Scientist: How does a small helical binder grip a surface that mixes aromatic and other oily side chains with charged groups and exposed backbone? Our target is a CBS domain-containing protein from Ostreococcus.

Target: MVPTCRDFMTPARACITATTDDTIESVVHALAYDGVGCVCVLDAGKPVGVVTKADALEWWLEKLPMDCACGAVANKAVIQASPWMTRDEVSAVLMRNRVHHVAVTDRDGVFVGLVSAWDIAREVGRAYELPFWQEFFERVRQPRLRGSRPTRSSAPAA

Starting binder: SYDRIVRRAQRRLERSAEEIEEESEENGDTAAEAFDAVREVATEIVAEMAKEFDDPEDFVLAFIDIGFLLGRIRRRIRRRLRR

This is the structural model for those sequences.
Amino acid sequence: MVPTCRDFMTPARACITATTDDTIESVVHALAYDGVGCVCVLDAGKPVGVVTKADALEWWLEKLPMDCACGAVANKAVIQASPWMTRDEVSAVLMRNRVHHVAVTDRDGVFVGLVSAWDIAREVGRAYELPFWQEFFERVRQPRLRGSRPTRSSAPAA
Amino acid sequence: SYDRIVRRAQRRLERSAEEIEEESEENGDTAAEAFDAVREVATEIVAEMAKEFDDPEDFVLAFIDIGFLLGRIRRRIRRRLRR
């Protein structure tokens, strides 16, 4: 049986999410303190944005007020996948769009999980018995991980 | 640049895979045996490719790109060396 997104995605309840009414300050706090690479912004359970640290930096450079509703500025098209897509299919989606995160949605468009490029790389390594992708790089990232293993999940999702 | 690095790695892997497939067909290797050899070459190519990236975010996408190619190669090998 070929694994699909349901088998390797981060399920929605394990994701950090926001609603469109949440402030950009709250989203920035989640990115800064909760160890996540992105926050999925939902409207009635449907993804309307995926906010990364790079997006938050853009907000800062644009001098947006911190009490701005994140739905007003999280307006990039959300790249989506079906729960039944295989690793190869989701890989094609990531590569075509040059994104590091894909929201997994059901037939009604409801957010059910998240696939990161790092999750896919882990699956690639497993599927083809390649070393874990970080072993090719040999570096530990982020001060929070100082003195620990280089497998911090949120750093790759930045 | 990203595209140049990845395309070079892909071309090297495709060339090596084609050579392995031809040798395996002549030797009567199974598809699994042929792909094992491809995997070993891919490991070396990916290791060399990683040295060309400064940013792990770019490398992780490049790694996935190679995985996509490996999937295509494995399917091709299974068709070519059906036993």

Colleague: The binder's second and third helices cover a site made of target helices and loops. Residues we discuss from Asp88 upward are the target's, and lower numbers are the binder's. All structures and binding outcomes here are computed, not measured.

Scientist: Is the candidate with p.Arg39Lys and p.Phe59Leu better, worse or a tie?

Colleague: Far worse, by prediction. Lys39, on helix 2, keeps a hydrogen bond to Tyr128's backbone but loses the Glu129 salt bridge. On helix 3, Phe59 meets Trp133, Phe136 and Phe137, whereas leucine reaches only Phe136. Either loss could matter.

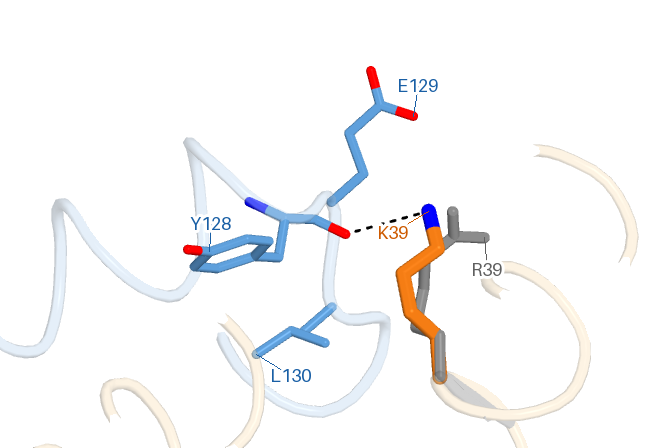
p.Arg39Lys near Tyr128, Glu129 and Leu130, with the old binder overlaid on the new pose, the old side chain gray, the new orange and target residues blue. Only one of the repeated predictions is pictured each time, with dashes for its possible hydrogen bonds; the text goes by what most predictions agree on, which may be fewer bonds.

Scientist: Does p.Val46Tyr with p.Phe59Glu make a stronger binder, a weaker one or no change?

Colleague: A much weaker predicted binder. Tyr46 on helix 2 reaches more aromatic rings than valine, but Glu59 hardly meets them and the pose shifts. A carboxylate probably suits that oily patch poorly, though tyrosine's bulk may contribute.

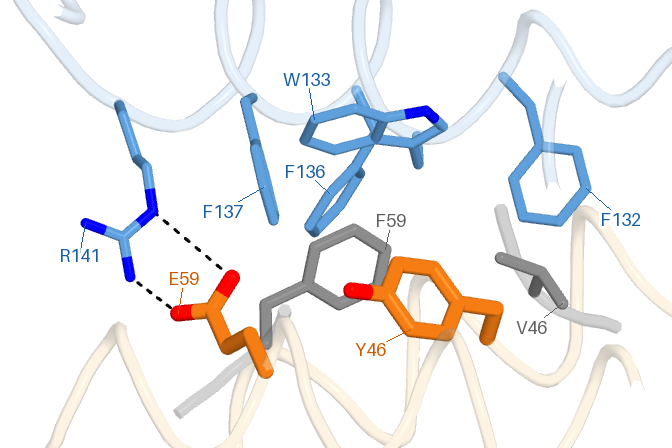
p.Val46Tyr and p.Phe59Glu near Trp133, Phe136 and Phe137.

Scientist: Can you tell me whether p.Glu57Asp improves or worsens binding?

Colleague: Neither; the prediction looks neutral. The shorter acid on helix 3 keeps its His100 contacts and trades packing against Trp118 for a hydrogen bond.

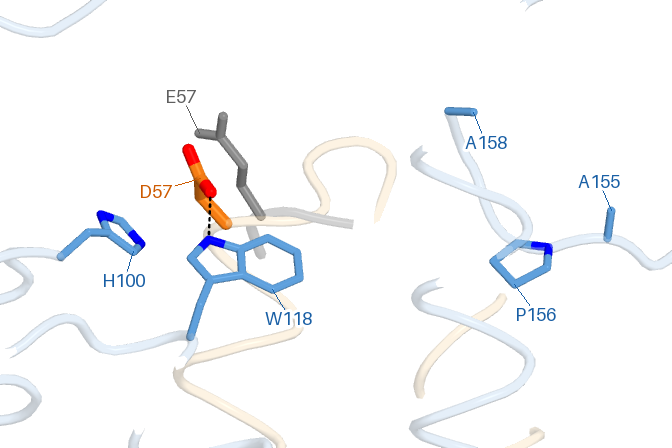
p.Glu57Asp beside His100 and Trp118.

Scientist: Is p.Leu61Met an improvement or a regression?

Colleague: It is predicted to perform on par. Both hydrophobic side chains lie against Met95 and His100, which may explain the tolerance.

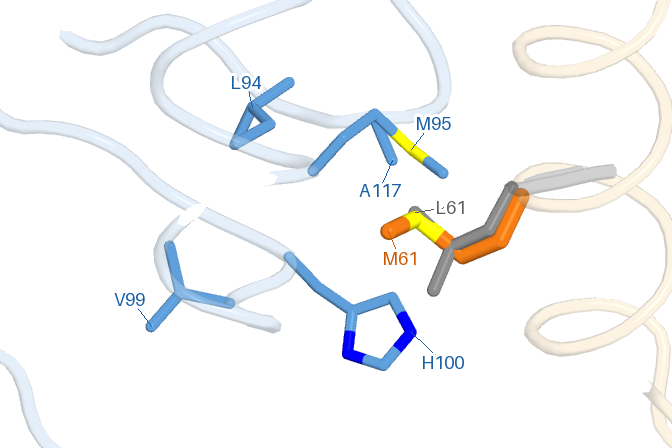
p.Leu61Met beside Met95 and His100.

Scientist: Would you expect p.Arg39Gln to help engagement?

Colleague: No, it is expected to hinder it. Glutamine still bonds to Tyr128's backbone but loses both packing and charge pairing with Glu129. Arginine's reach and charge seem useful along this loop.

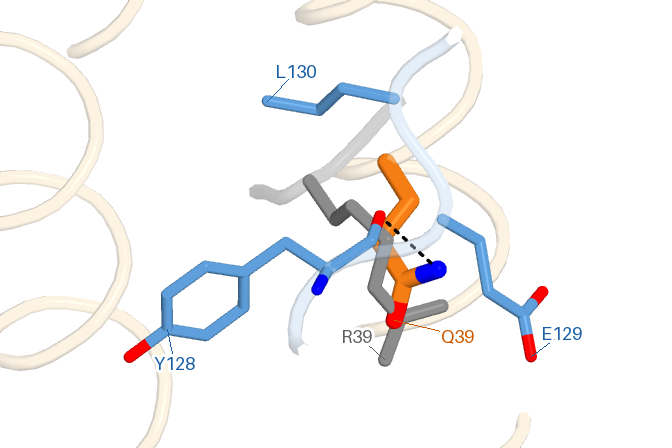
p.Arg39Gln near Tyr128 and Glu129.

Scientist: How would you tag p.Thr43Asp, on helix 2?

Colleague: Better in the prediction, so it becomes the current lead. Threonine touches Pro131 and Phe136; aspartate fits against Leu130, Pro131 and Phe132 and hydrogen-bonds to Phe132's backbone. A carboxylate suits the exposed amides at a helix's start, plausibly explaining the gain. Arg39 loses its salt bridge, so that pairing appears dispensable.

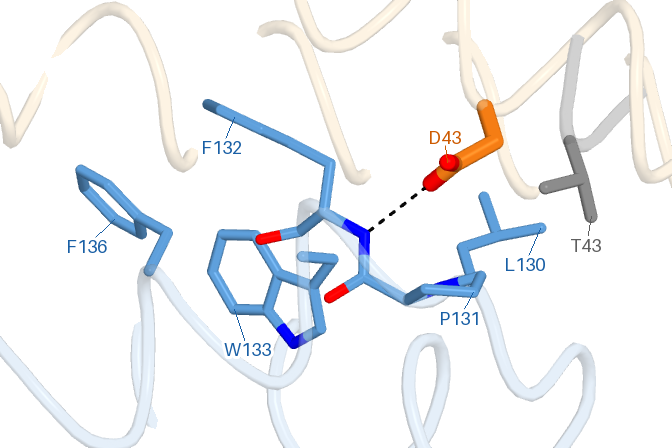
p.Thr43Asp beside Leu130, Pro131 and Phe132.

Scientist: With Asp43 carried forward, where do you sort p.Glu57Thr plus p.Phe68Gln?

Colleague: Among the weaker predicted binders. Thr57 stays against His100 but loses the Trp118 hydrogen bond. Gln68 on helix 3 bonds to Asp88's backbone, yet replaces an oily ring against Ser91 and Met95. Their effects can't be separated.

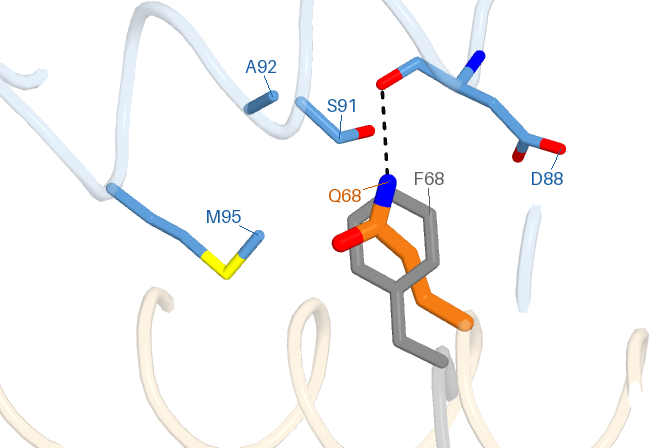
p.Phe68Gln near Asp88, Ser91 and Met95.

Scientist: Does p.Phe59His improve or worsen things?

Colleague: It greatly worsens predicted binding. In the current lead, Phe59 nestles among Phe132, Trp133 and Phe136; histidine retains only Phe136. With a single substitution responsible, I infer that this cluster needs a larger, less polar ring.

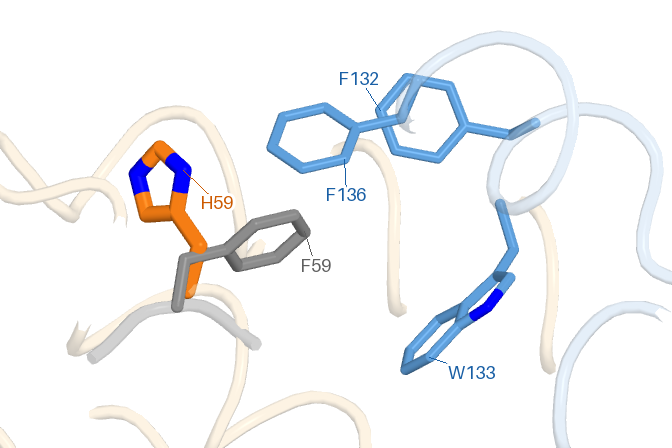
p.Phe59His near Phe132, Trp133 and Phe136.

Scientist: Against the current lead, how does p.Asp43Tyr with p.Leu70Ile fare?

Colleague: It is a large predicted regression. Tyr43 loses the backbone bond to Phe132 and the contacts with Leu130 and Pro131, and the pose moves. Ile70 on helix 3 meets Tyr128 as leucine does, so I suspect position 43 without isolating it.

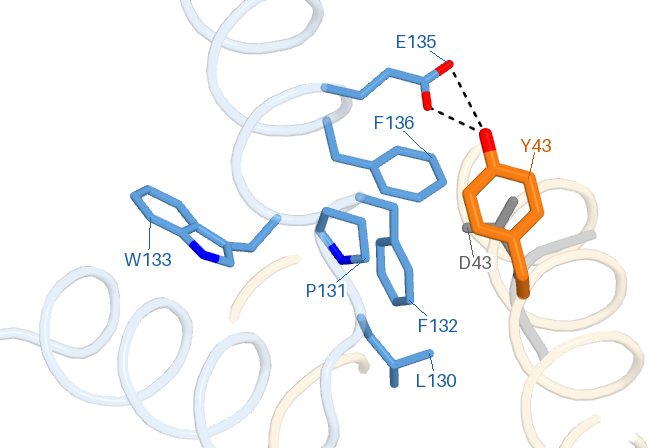
p.Asp43Tyr near Leu130, Pro131 and Phe132.

Scientist: Should p.Val60Ala with p.Ile64Val help?

Colleague: No, modelled engagement suffers. Both shrink side chains on helix 3. Ala60 keeps Ala117 and Trp118 but loses Trp133, while Val64 keeps isoleucine's neighbours and adds Ser91. The hydrophobic surface may be less well filled.

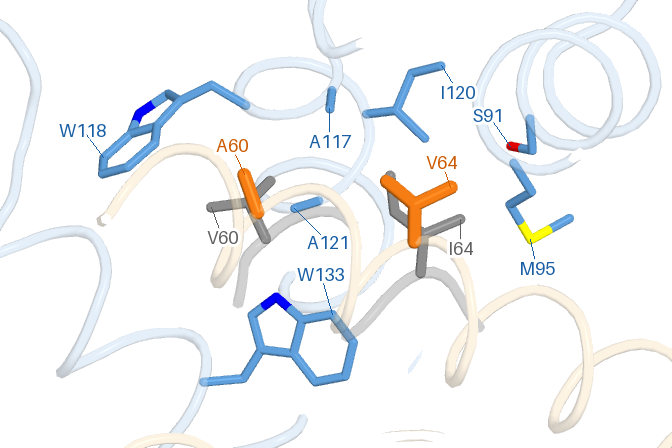
p.Val60Ala and p.Ile64Val near Ala117, Trp118, Ile120 and Trp133.

Scientist: And p.Ile64Val with p.Arg74Asn: better, worse or a tie?

Colleague: A predicted tie. Val64 loses Met95 but gains Ser91, and position 74 only grazes Tyr128 either way. Valine looks tolerable, which points tentatively to Ala60 in the previous candidate.

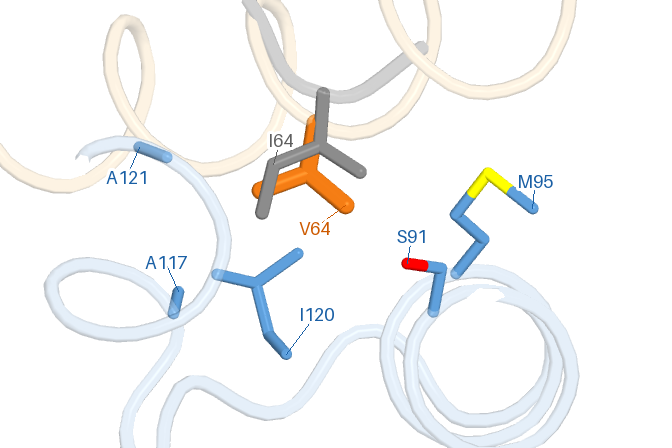
p.Ile64Val near Ser91, Met95, Ala117 and Ile120.

Scientist: Which bin takes p.Leu61Ile with p.Phe63Val?

Colleague: Weaker predicted binding, by a wide margin. Leu61 reaches Leu94, Arg98, His100 and Ala117, but isoleucine keeps only His100. Phe63, also on helix 3, spans Ala121, Val124, Gly125, Leu130 and Trp133; valine keeps only Trp133. Both surrender packing.

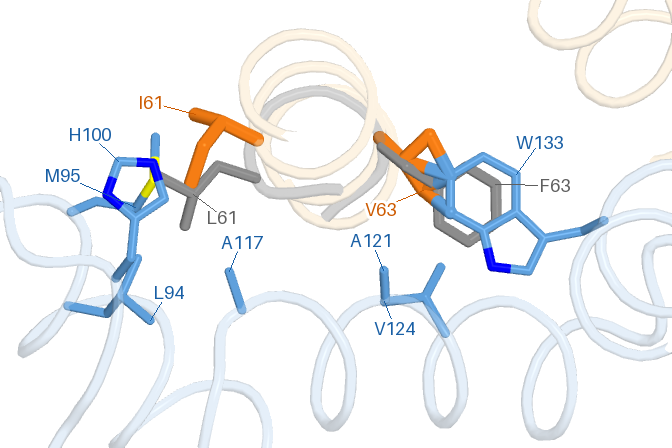
p.Leu61Ile and p.Phe63Val near Leu94, His100, Val124 and Trp133.

Scientist: What does p.Ala47Ser with p.Phe63Val do to binding?

Colleague: It worsens it sharply in the prediction. Ser47 on helix 2 preserves alanine's contact with Phe132, while Val63 again misses Val124, Gly125 and Leu130. The shared substitution suggests that a large side chain is needed to cover the small residues here.

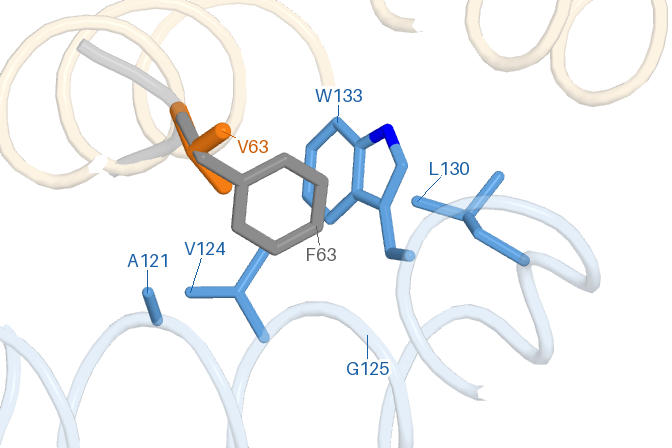
p.Phe63Val near Ala121, Val124, Gly125, Leu130 and Trp133.

Scientist: Is p.Glu57Asp with p.Phe59Leu an improvement or a regression?

Colleague: A predicted regression. Asp57 keeps His100 and Trp118, and was neutral alone in the starting design. Leu59 loses Phe132 and Trp133, making it the likelier cause: being hydrophobic seems insufficient without the broad ring.

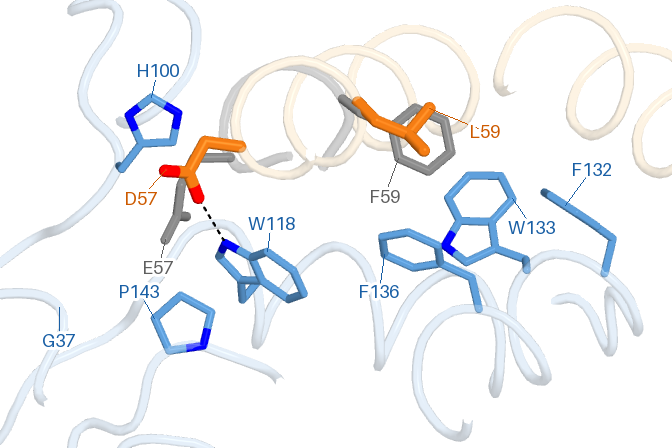
p.Glu57Asp and p.Phe59Leu near His100, Trp118, Trp133 and Phe136.

Scientist: Would you expect p.Pro56Gln with p.Asp65Ala, both on helix 3, to help?

Colleague: Yes, predicted binding improves, and both enter the current lead. Gln56 rests against Phe136, which proline only brushes. Ala65 keeps the Met95 contact while removing a charge beside that oily side chain. Arg75 also regains a salt bridge with Asp88. Either substitution, or both, could be responsible.

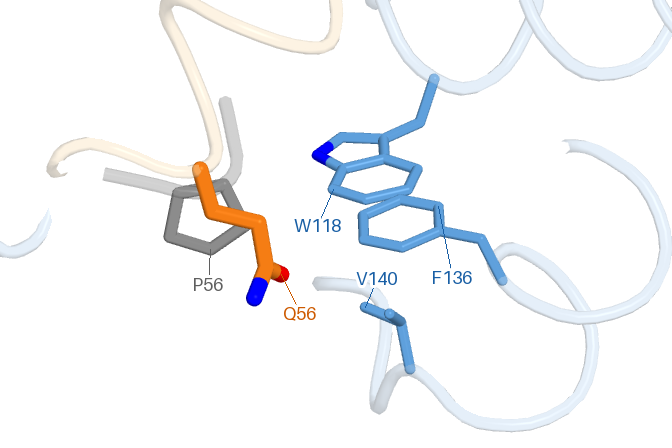
p.Pro56Gln near Trp118, Phe136 and Val140.

Scientist: How would you tag p.Phe35Tyr with p.Arg39Ala?

Colleague: Worse, as modelled. Tyr35 on helix 2 largely loses phenylalanine's packing against Tyr128. Ala39 gives up arginine's hydrogen bonds to the backbones of Tyr128 and Glu129 and scarcely reaches Leu130. Both probably loosen the hold on this stretch.

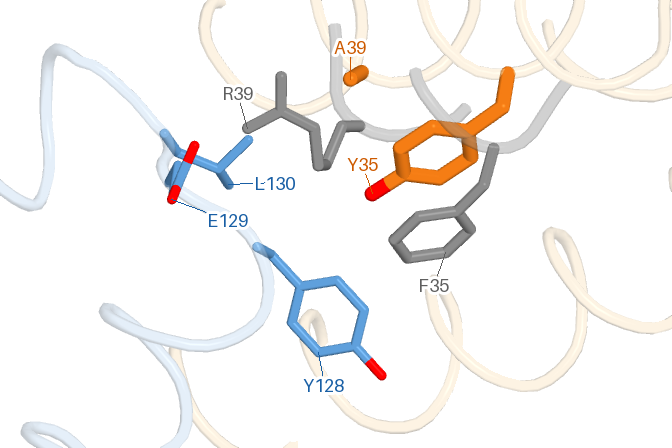
p.Phe35Tyr and p.Arg39Ala near Tyr128, Glu129 and Leu130.

Scientist: Which design is best overall?

Colleague: The one carrying p.Thr43Asp, p.Pro56Gln and p.Asp65Ala. Its predicted binding is far better than the starting design's, with a confidently modelled interface.

Final binder: SYDRIVRRAQRRLERSAEEIEEESEENGDTAAEAFDAVREVADEIVAEMAKEFDDQEDFVLAFIAIGFLLGRIRRRIRRRLRR

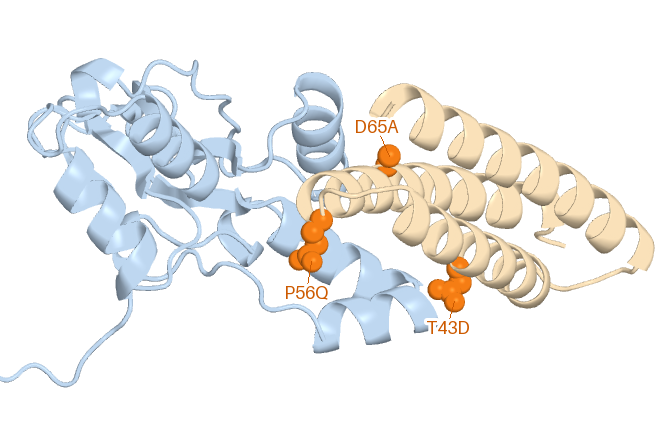
The final complex, with the target pale blue, the binder pale orange and side chains that differ from the start as orange spheres.

Scientist: So what does this target want?

Colleague: The predictions favor a hydrophobic centre with polar anchors to backbone. Phe59 serves Trp133 and Phe136, while Phe63 covers Ala121, Val124 and Leu130. Aliphatic side chains at 60, 61 and 64 fill in around them, with some latitude for Met61 or Val64. Asp43 bonds to Phe132's backbone, Arg39 holds the backbone at Tyr128 and Glu129, and either acid suits position 57. Gln56 and Ala65 are favored as a pair.

They disfavor smaller or polar replacements for Phe59 and shortening Arg39. Less certainly, because those substitutions come in pairs, they argue against shrinking Phe63 or Val60 and against a bulky ring at position 43.